# Minibinder variants against a Roadblock/LAMTOR2 domain protein

The target is a bacterial Roadblock/LAMTOR2 domain-containing protein.

Target sequence: MDTLASSLAMTSDSPMLSQKRYQKILKRYLNVVNAVSLLNEQGQLILNQGFSNETTLSIVAGTLIYALERISLELTWQGDRIWLGSDLVLFRWKSDRYLYLQTQIPFKTRVDELLDFLKS

Starting binder sequence: DKDDEEFDKFFEKYKKKFKKLLEKLRDAEGKDSKETVELFQELQKVAVKIIKYIKHQLAKGDKEKARKALDVLLEMVAAANKVLRSLDKNQ

Nothing here is measured in the lab: structures are predicted, and each outcome rests on a computed score for the interface.

## 1. Variant p.Ala80Met

By the score, p.Ala80Met is superior to the starting design and becomes the parent. Ala80, on binder helix 3, makes no consistent contact, whereas methionine reaches target Val60. The longer nonpolar chain probably fills a gap. Binder Gln44 and Asp88 also gain hydrogen bonds to the target backbone.

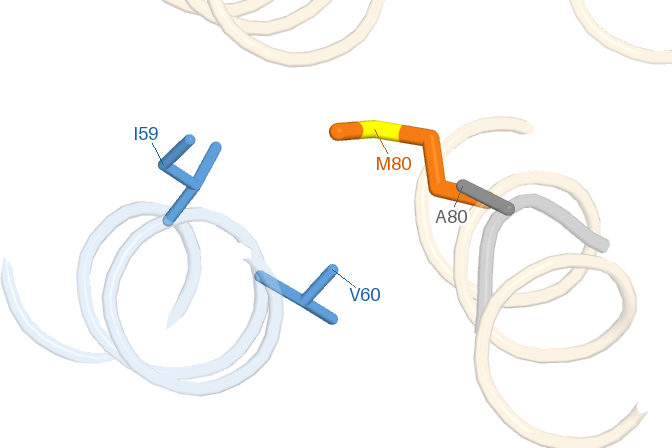
p.Ala80Met with target Ile59 and Val60, showing the old side chain in gray, the new in orange and target residues in blue. Dashes in these pictures mark polar contacts in a single prediction; the text counts only contacts that most of the models share.

## 2. Variant p.Leu58Lys

The mutation p.Leu58Lys scores level with the parent and is not kept. This helix 2 position trades packing against target Leu75 for a salt bridge to target Glu74, apparently an even exchange.

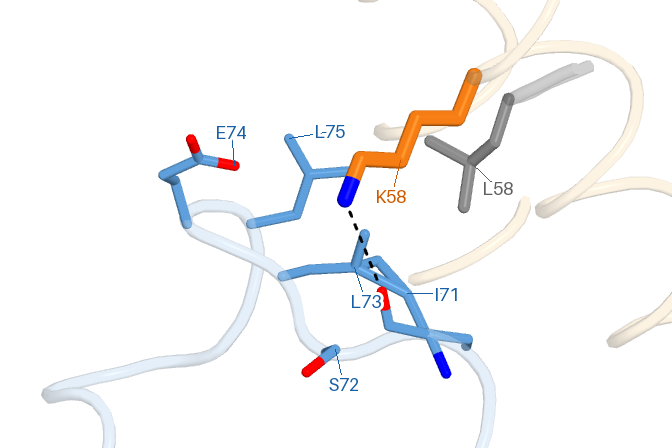
p.Leu58Lys beside target residues Ile71 through Leu75.

## 3. Variant p.Gln44Asn

With p.Gln44Asn, the design is inferior by the score. Gln44, on binder helix 2, lies against target Ile59 and hydrogen-bonds to its backbone and to target Thr63. Asparagine is one carbon shorter and may not reach these partners, though the variant's binding position is too uncertain to tell.

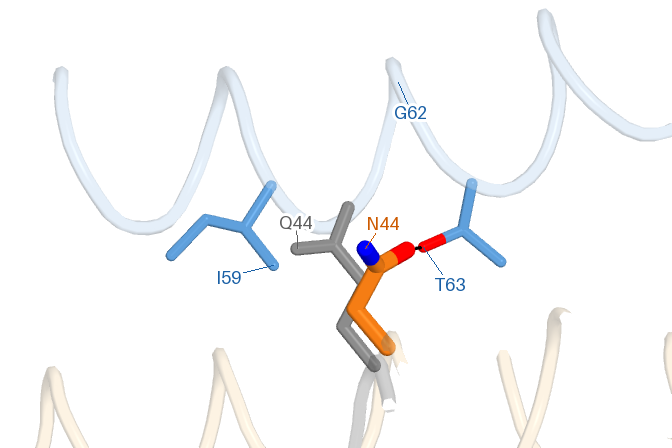
p.Gln44Asn with target Ile59, Gly62 and Thr63.

## 4. Variant p.Leu84Ile

The score hardly moves with p.Leu84Ile, so the parent stays. On binder helix 3, isoleucine keeps leucine's contact with target Thr56 but exchanges target Leu57 for Val60. Rearranging the same nonpolar volume seems to add little.

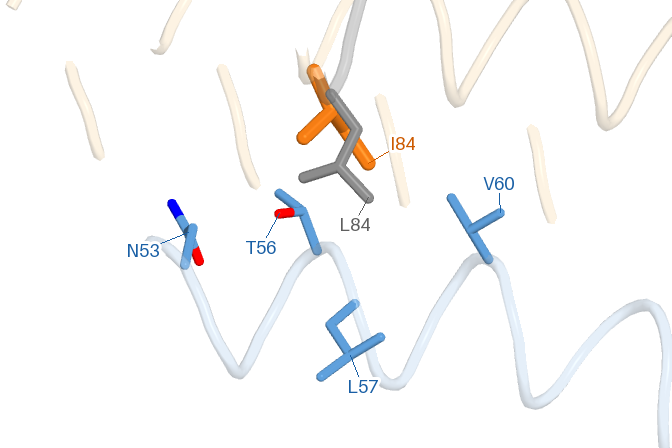
p.Leu84Ile with target Asn53, Thr56, Leu57 and Val60.

## 5. Variant p.Val77Leu/p.Leu84Phe

The pair p.Val77Leu/p.Leu84Phe is far superior by the score, and both mutations carry forward. On helix 3, Leu77 meets target Leu64 as valine does. Phe84 retains target Thr56 and Leu57 and adds Phe51 and Val60. The broad ring plausibly covers this hydrophobic patch more fully, but neither mutation is tested alone.

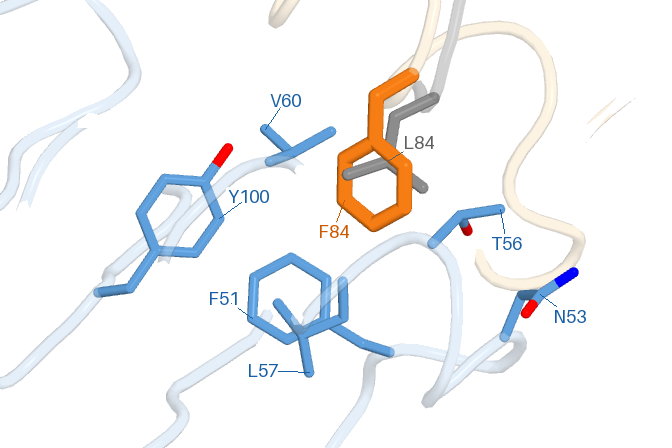
p.Leu84Phe amid target Phe51, Asn53, Thr56, Leu57, Val60 and Tyr100.

## 6. Variant p.Gln44Ala

The score rates p.Gln44Ala far inferior to the new parent. Alanine still touches target Thr63 but loses the hydrogen bond to it and the packing against target Ile59. Together with the asparagine result, this suggests that position 44 needs a polar group with glutamine's reach.

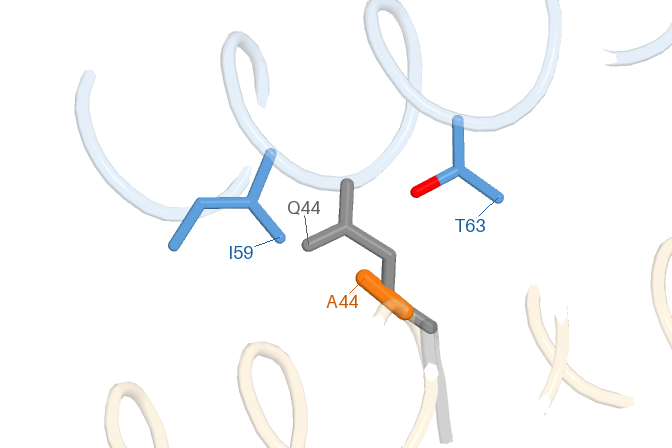
p.Gln44Ala with target Ile59 and Thr63.

## 7. Variant p.Ala47Lys/p.Gln91Asn

Combining p.Ala47Lys/p.Gln91Asn gives a far inferior score. In the parent, Ala47 on helix 2 only grazes target Thr63, and the terminal Gln91 brushes target Gln102. The variant has no reliably predicted placement. Lysine may crowd the interface with an unpaired charge, but the two effects cannot be separated.

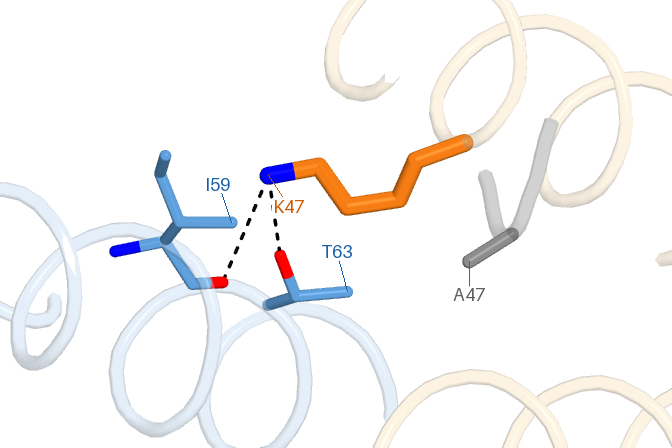
p.Ala47Lys with target Ile59 and Thr63.

## 8. Variant p.Ile51Thr/p.Leu70Ser

The variant p.Ile51Thr/p.Leu70Ser is superior by the score and becomes the parent. On helix 2, Thr51 keeps target Tyr66 and contacts Arg70 instead of Ala67. On helix 3, Ser70 skims target Ile71 and Leu75, where leucine has no stable contact. A small polar residue may suit the arginine's surroundings, but these modest shifts do not clearly explain the gain.

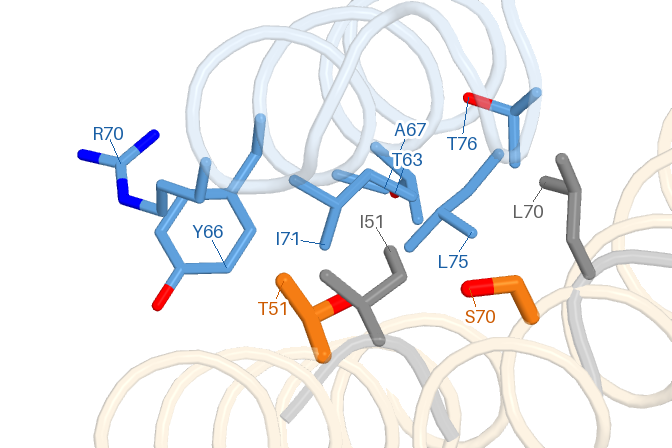
p.Ile51Thr/p.Leu70Ser with target residues including Tyr66, Ala67, Arg70, Ile71 and Leu75.

## 9. Variant p.Leu58Tyr/p.Met80Lys

Against this parent, p.Leu58Tyr/p.Met80Lys is far inferior by the score. The parent's Leu58 is peripheral, while its Met80 rests on target Val60 and Thr63. Burying a lysine charge there is a likely cost, although the prediction offers no dependable arrangement to inspect.

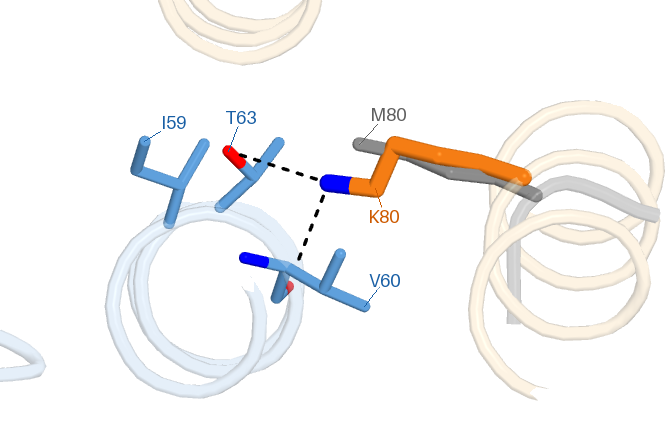
p.Met80Lys with target Ile59, Val60 and Thr63.

## 10. Variant p.Phe40Met/p.Met80Arg

A far inferior score follows from p.Phe40Met/p.Met80Arg, and the modelled complex is uncertain. The pair removes the helix 2 ring that covers target Thr56, Ile59 and Val60, and again puts a charge at binder position 80. Either change could disrupt the nonpolar packing.

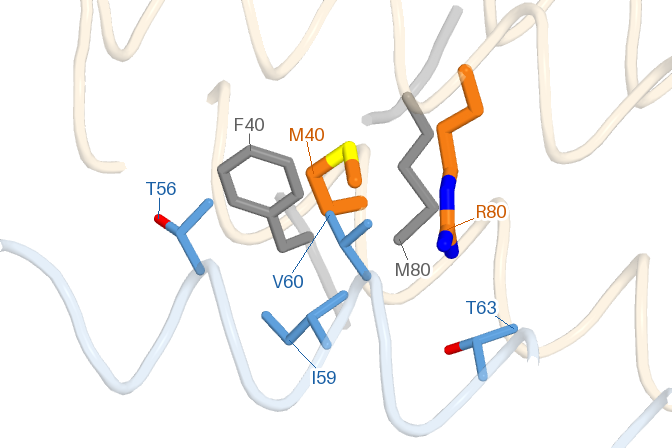
p.Phe40Met/p.Met80Arg with target Thr56, Ile59, Val60 and Thr63.

## 11. Variant p.Val48Ile/p.Glu75Lys

The pair p.Val48Ile/p.Glu75Lys roughly ties with the parent and is set aside. Valine and isoleucine at helix 2 position 48 both lean on target Tyr66. Binder position 75, on helix 3, has no lasting contact with either charge, which may explain why the reversal is tolerated.

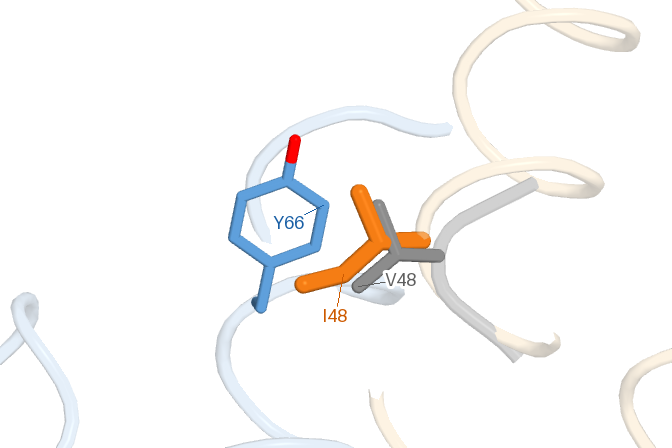
p.Val48Ile beside target Tyr66.

## 12. Variant p.Ala78Leu

Introducing p.Ala78Leu leaves the score essentially unchanged, and the parent stands. On helix 3, leucine turns a glancing contact with target Leu84 into real packing. Extra coverage of this strand residue seems to matter little.

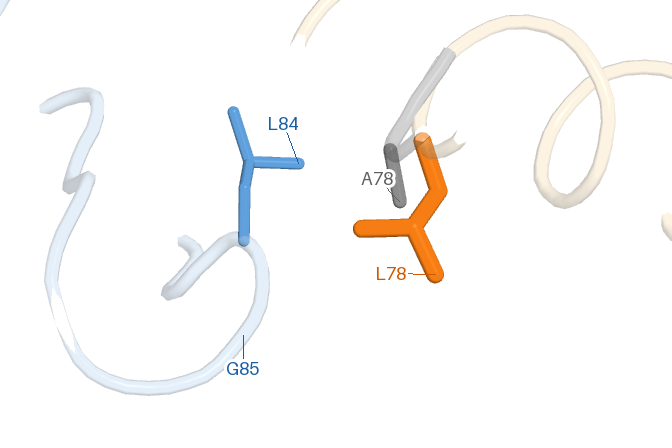
p.Ala78Leu with target Leu84 and Gly85.

## 13. Variant p.Leu74Tyr

By the score, p.Leu74Tyr is comparable to the parent and is not adopted. Leu74 on binder helix 3 scarcely reaches target Ile82. Tyrosine lies against target Ile82 and Leu84 and hydrogen-bonds to the backbone of target Trp83. The cost of stripping water from these polar groups may offset the new contacts.

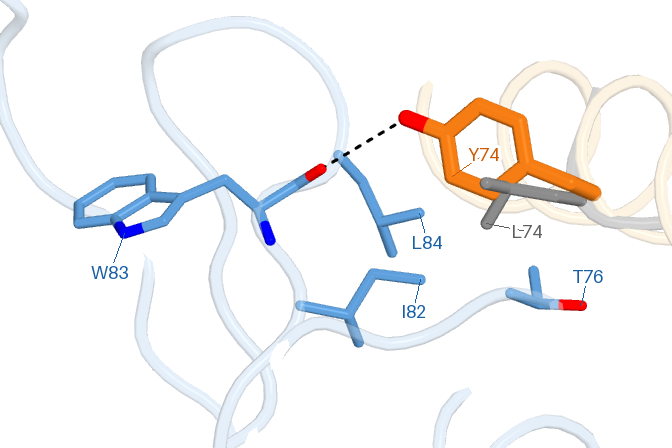
p.Leu74Tyr with target Thr76, Ile82, Trp83 and Leu84.

## 14. Variant p.Lys55Met

The mutation p.Lys55Met is neutral by the score, so lysine stays on helix 2. Methionine settles against target Arg70, which lysine only brushes. Removing a positive charge near arginine might be expected to help, but any repulsion is probably weak to begin with.

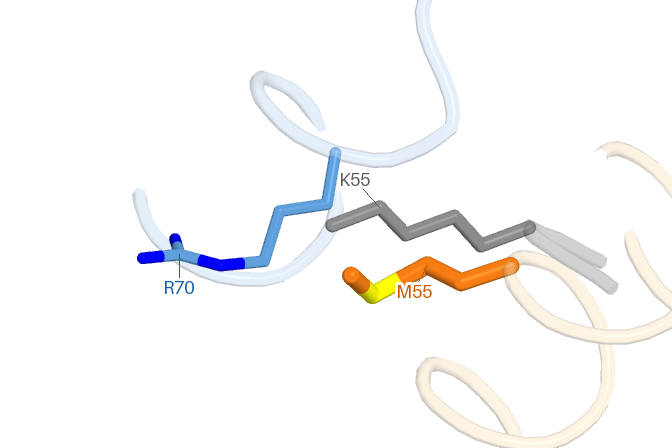
p.Lys55Met beside target Arg70.

## 15. Variant p.Val48Ile/p.Leu74Tyr

Together, p.Val48Ile/p.Leu74Tyr score on a par with the parent, and neither is kept. Binder Ile48 holds target Tyr66 and binder Tyr74 repeats its contacts with target Ile82, Trp83 and Leu84, while binder Thr51 loses target Arg70. Pairing these tolerated mutations brings no evident benefit.

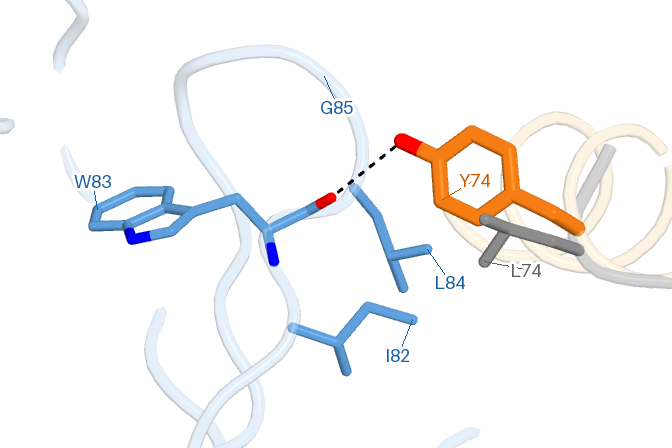
p.Leu74Tyr with target residues Ile82 through Gly85.

## 16. Variant p.Phe84Gln/p.Arg85Thr

The design with p.Phe84Gln/p.Arg85Thr is far inferior by the score. On helix 3, Gln84 keeps target Thr56 and Val60 but gives up Phe51 and Leu57. Thr85 loses arginine's salt bridge to target Asp87 and most of its contact with target Leu88. Both lost hydrophobic coverage and lost charge pairing may contribute.

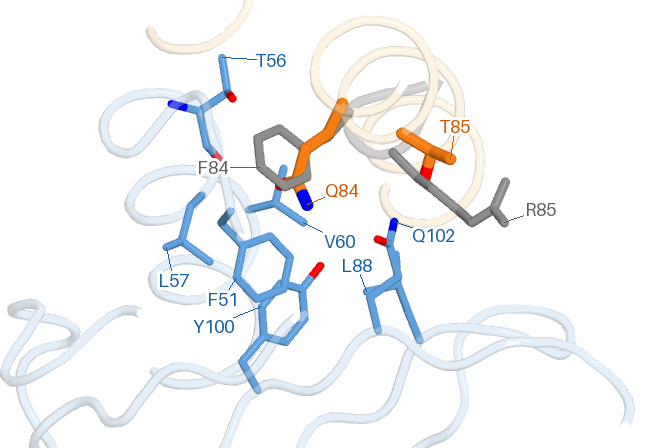
p.Phe84Gln/p.Arg85Thr with target residues including Phe51, Thr56, Leu57, Val60 and Leu88.

## 17. Variant p.Leu58Tyr

Alone, p.Leu58Tyr scores about the same as the parent, which is retained. Tyrosine rests against target Glu74, replacing faint contacts with target Ser72 and Leu75. This tolerance points to p.Met80Lys as the main liability in variant 9.

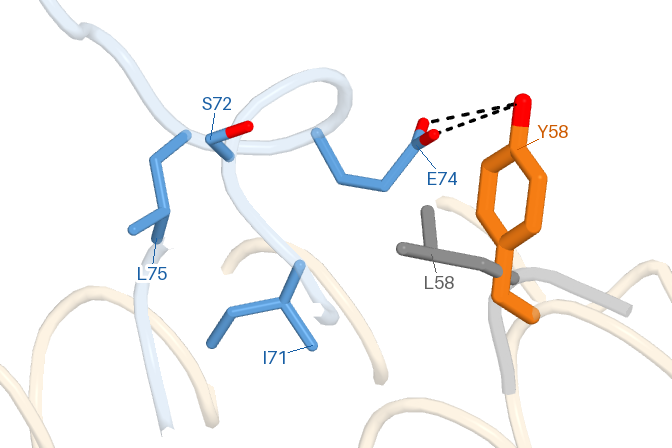
p.Leu58Tyr with target Ile71, Ser72, Glu74 and Leu75.

## 18. Variant p.Arg67Gln

No appreciable change in score comes from p.Arg67Gln, and the parent remains. Arginine on helix 3 lies against target Leu75, whereas the shorter glutamine hardly reaches it, so this contact appears dispensable.

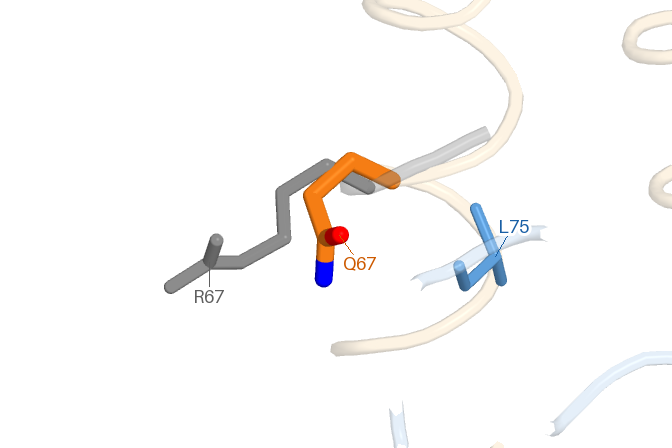
p.Arg67Gln beside target Leu75.

## Final design and target preferences

The best design carries p.Ile51Thr/p.Leu70Ser/p.Val77Leu/p.Ala80Met/p.Leu84Phe. It is far superior to the start by the score, with a confidently predicted interface.

Final sequence: DKDDEEFDKFFEKYKKKFKKLLEKLRDAEGKDSKETVELFQELQKVAVKITKYIKHQLAKGDKEKARKASDVLLEMLAAMNKVFRSLDKNQ

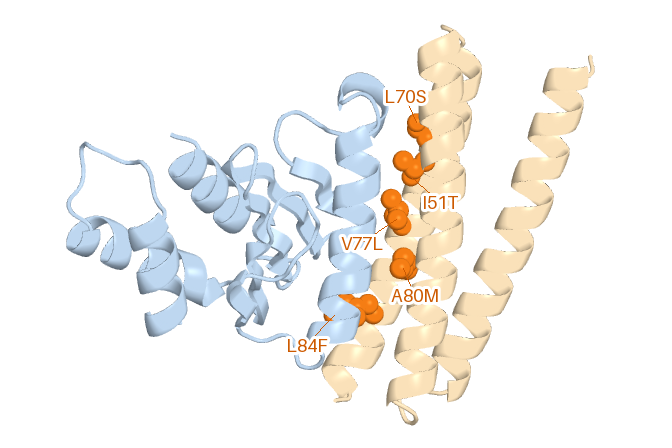
The final complex, with the target pale blue, the binder pale orange and side chains that differ from the start as orange spheres.

The predictions favor large nonpolar side chains along the target helix from Thr56 to Leu64: aromatic rings at binder positions 40 and 84, methionine at 80 and leucine at 77. Among these, only Met80 has its benefit shown in isolation.

Around that core, the favored binder has Gln44 reaching target Thr63, Asn81 hydrogen-bonding to target Tyr100, and Arg85 pairing with target Asp87. Small polar residues at binder positions 51 and 70 are favored as a pair.

The predictions disfavor shortening binder Gln44 and, on evidence from paired mutations, placing a positive charge at 80, replacing Phe84 and Arg85 with smaller polar residues, and possibly putting lysine at 47. The changes tried at binder positions 48, 55, 58, 67, 74, 75 and 78 leave predicted binding about the same, even when they add contacts.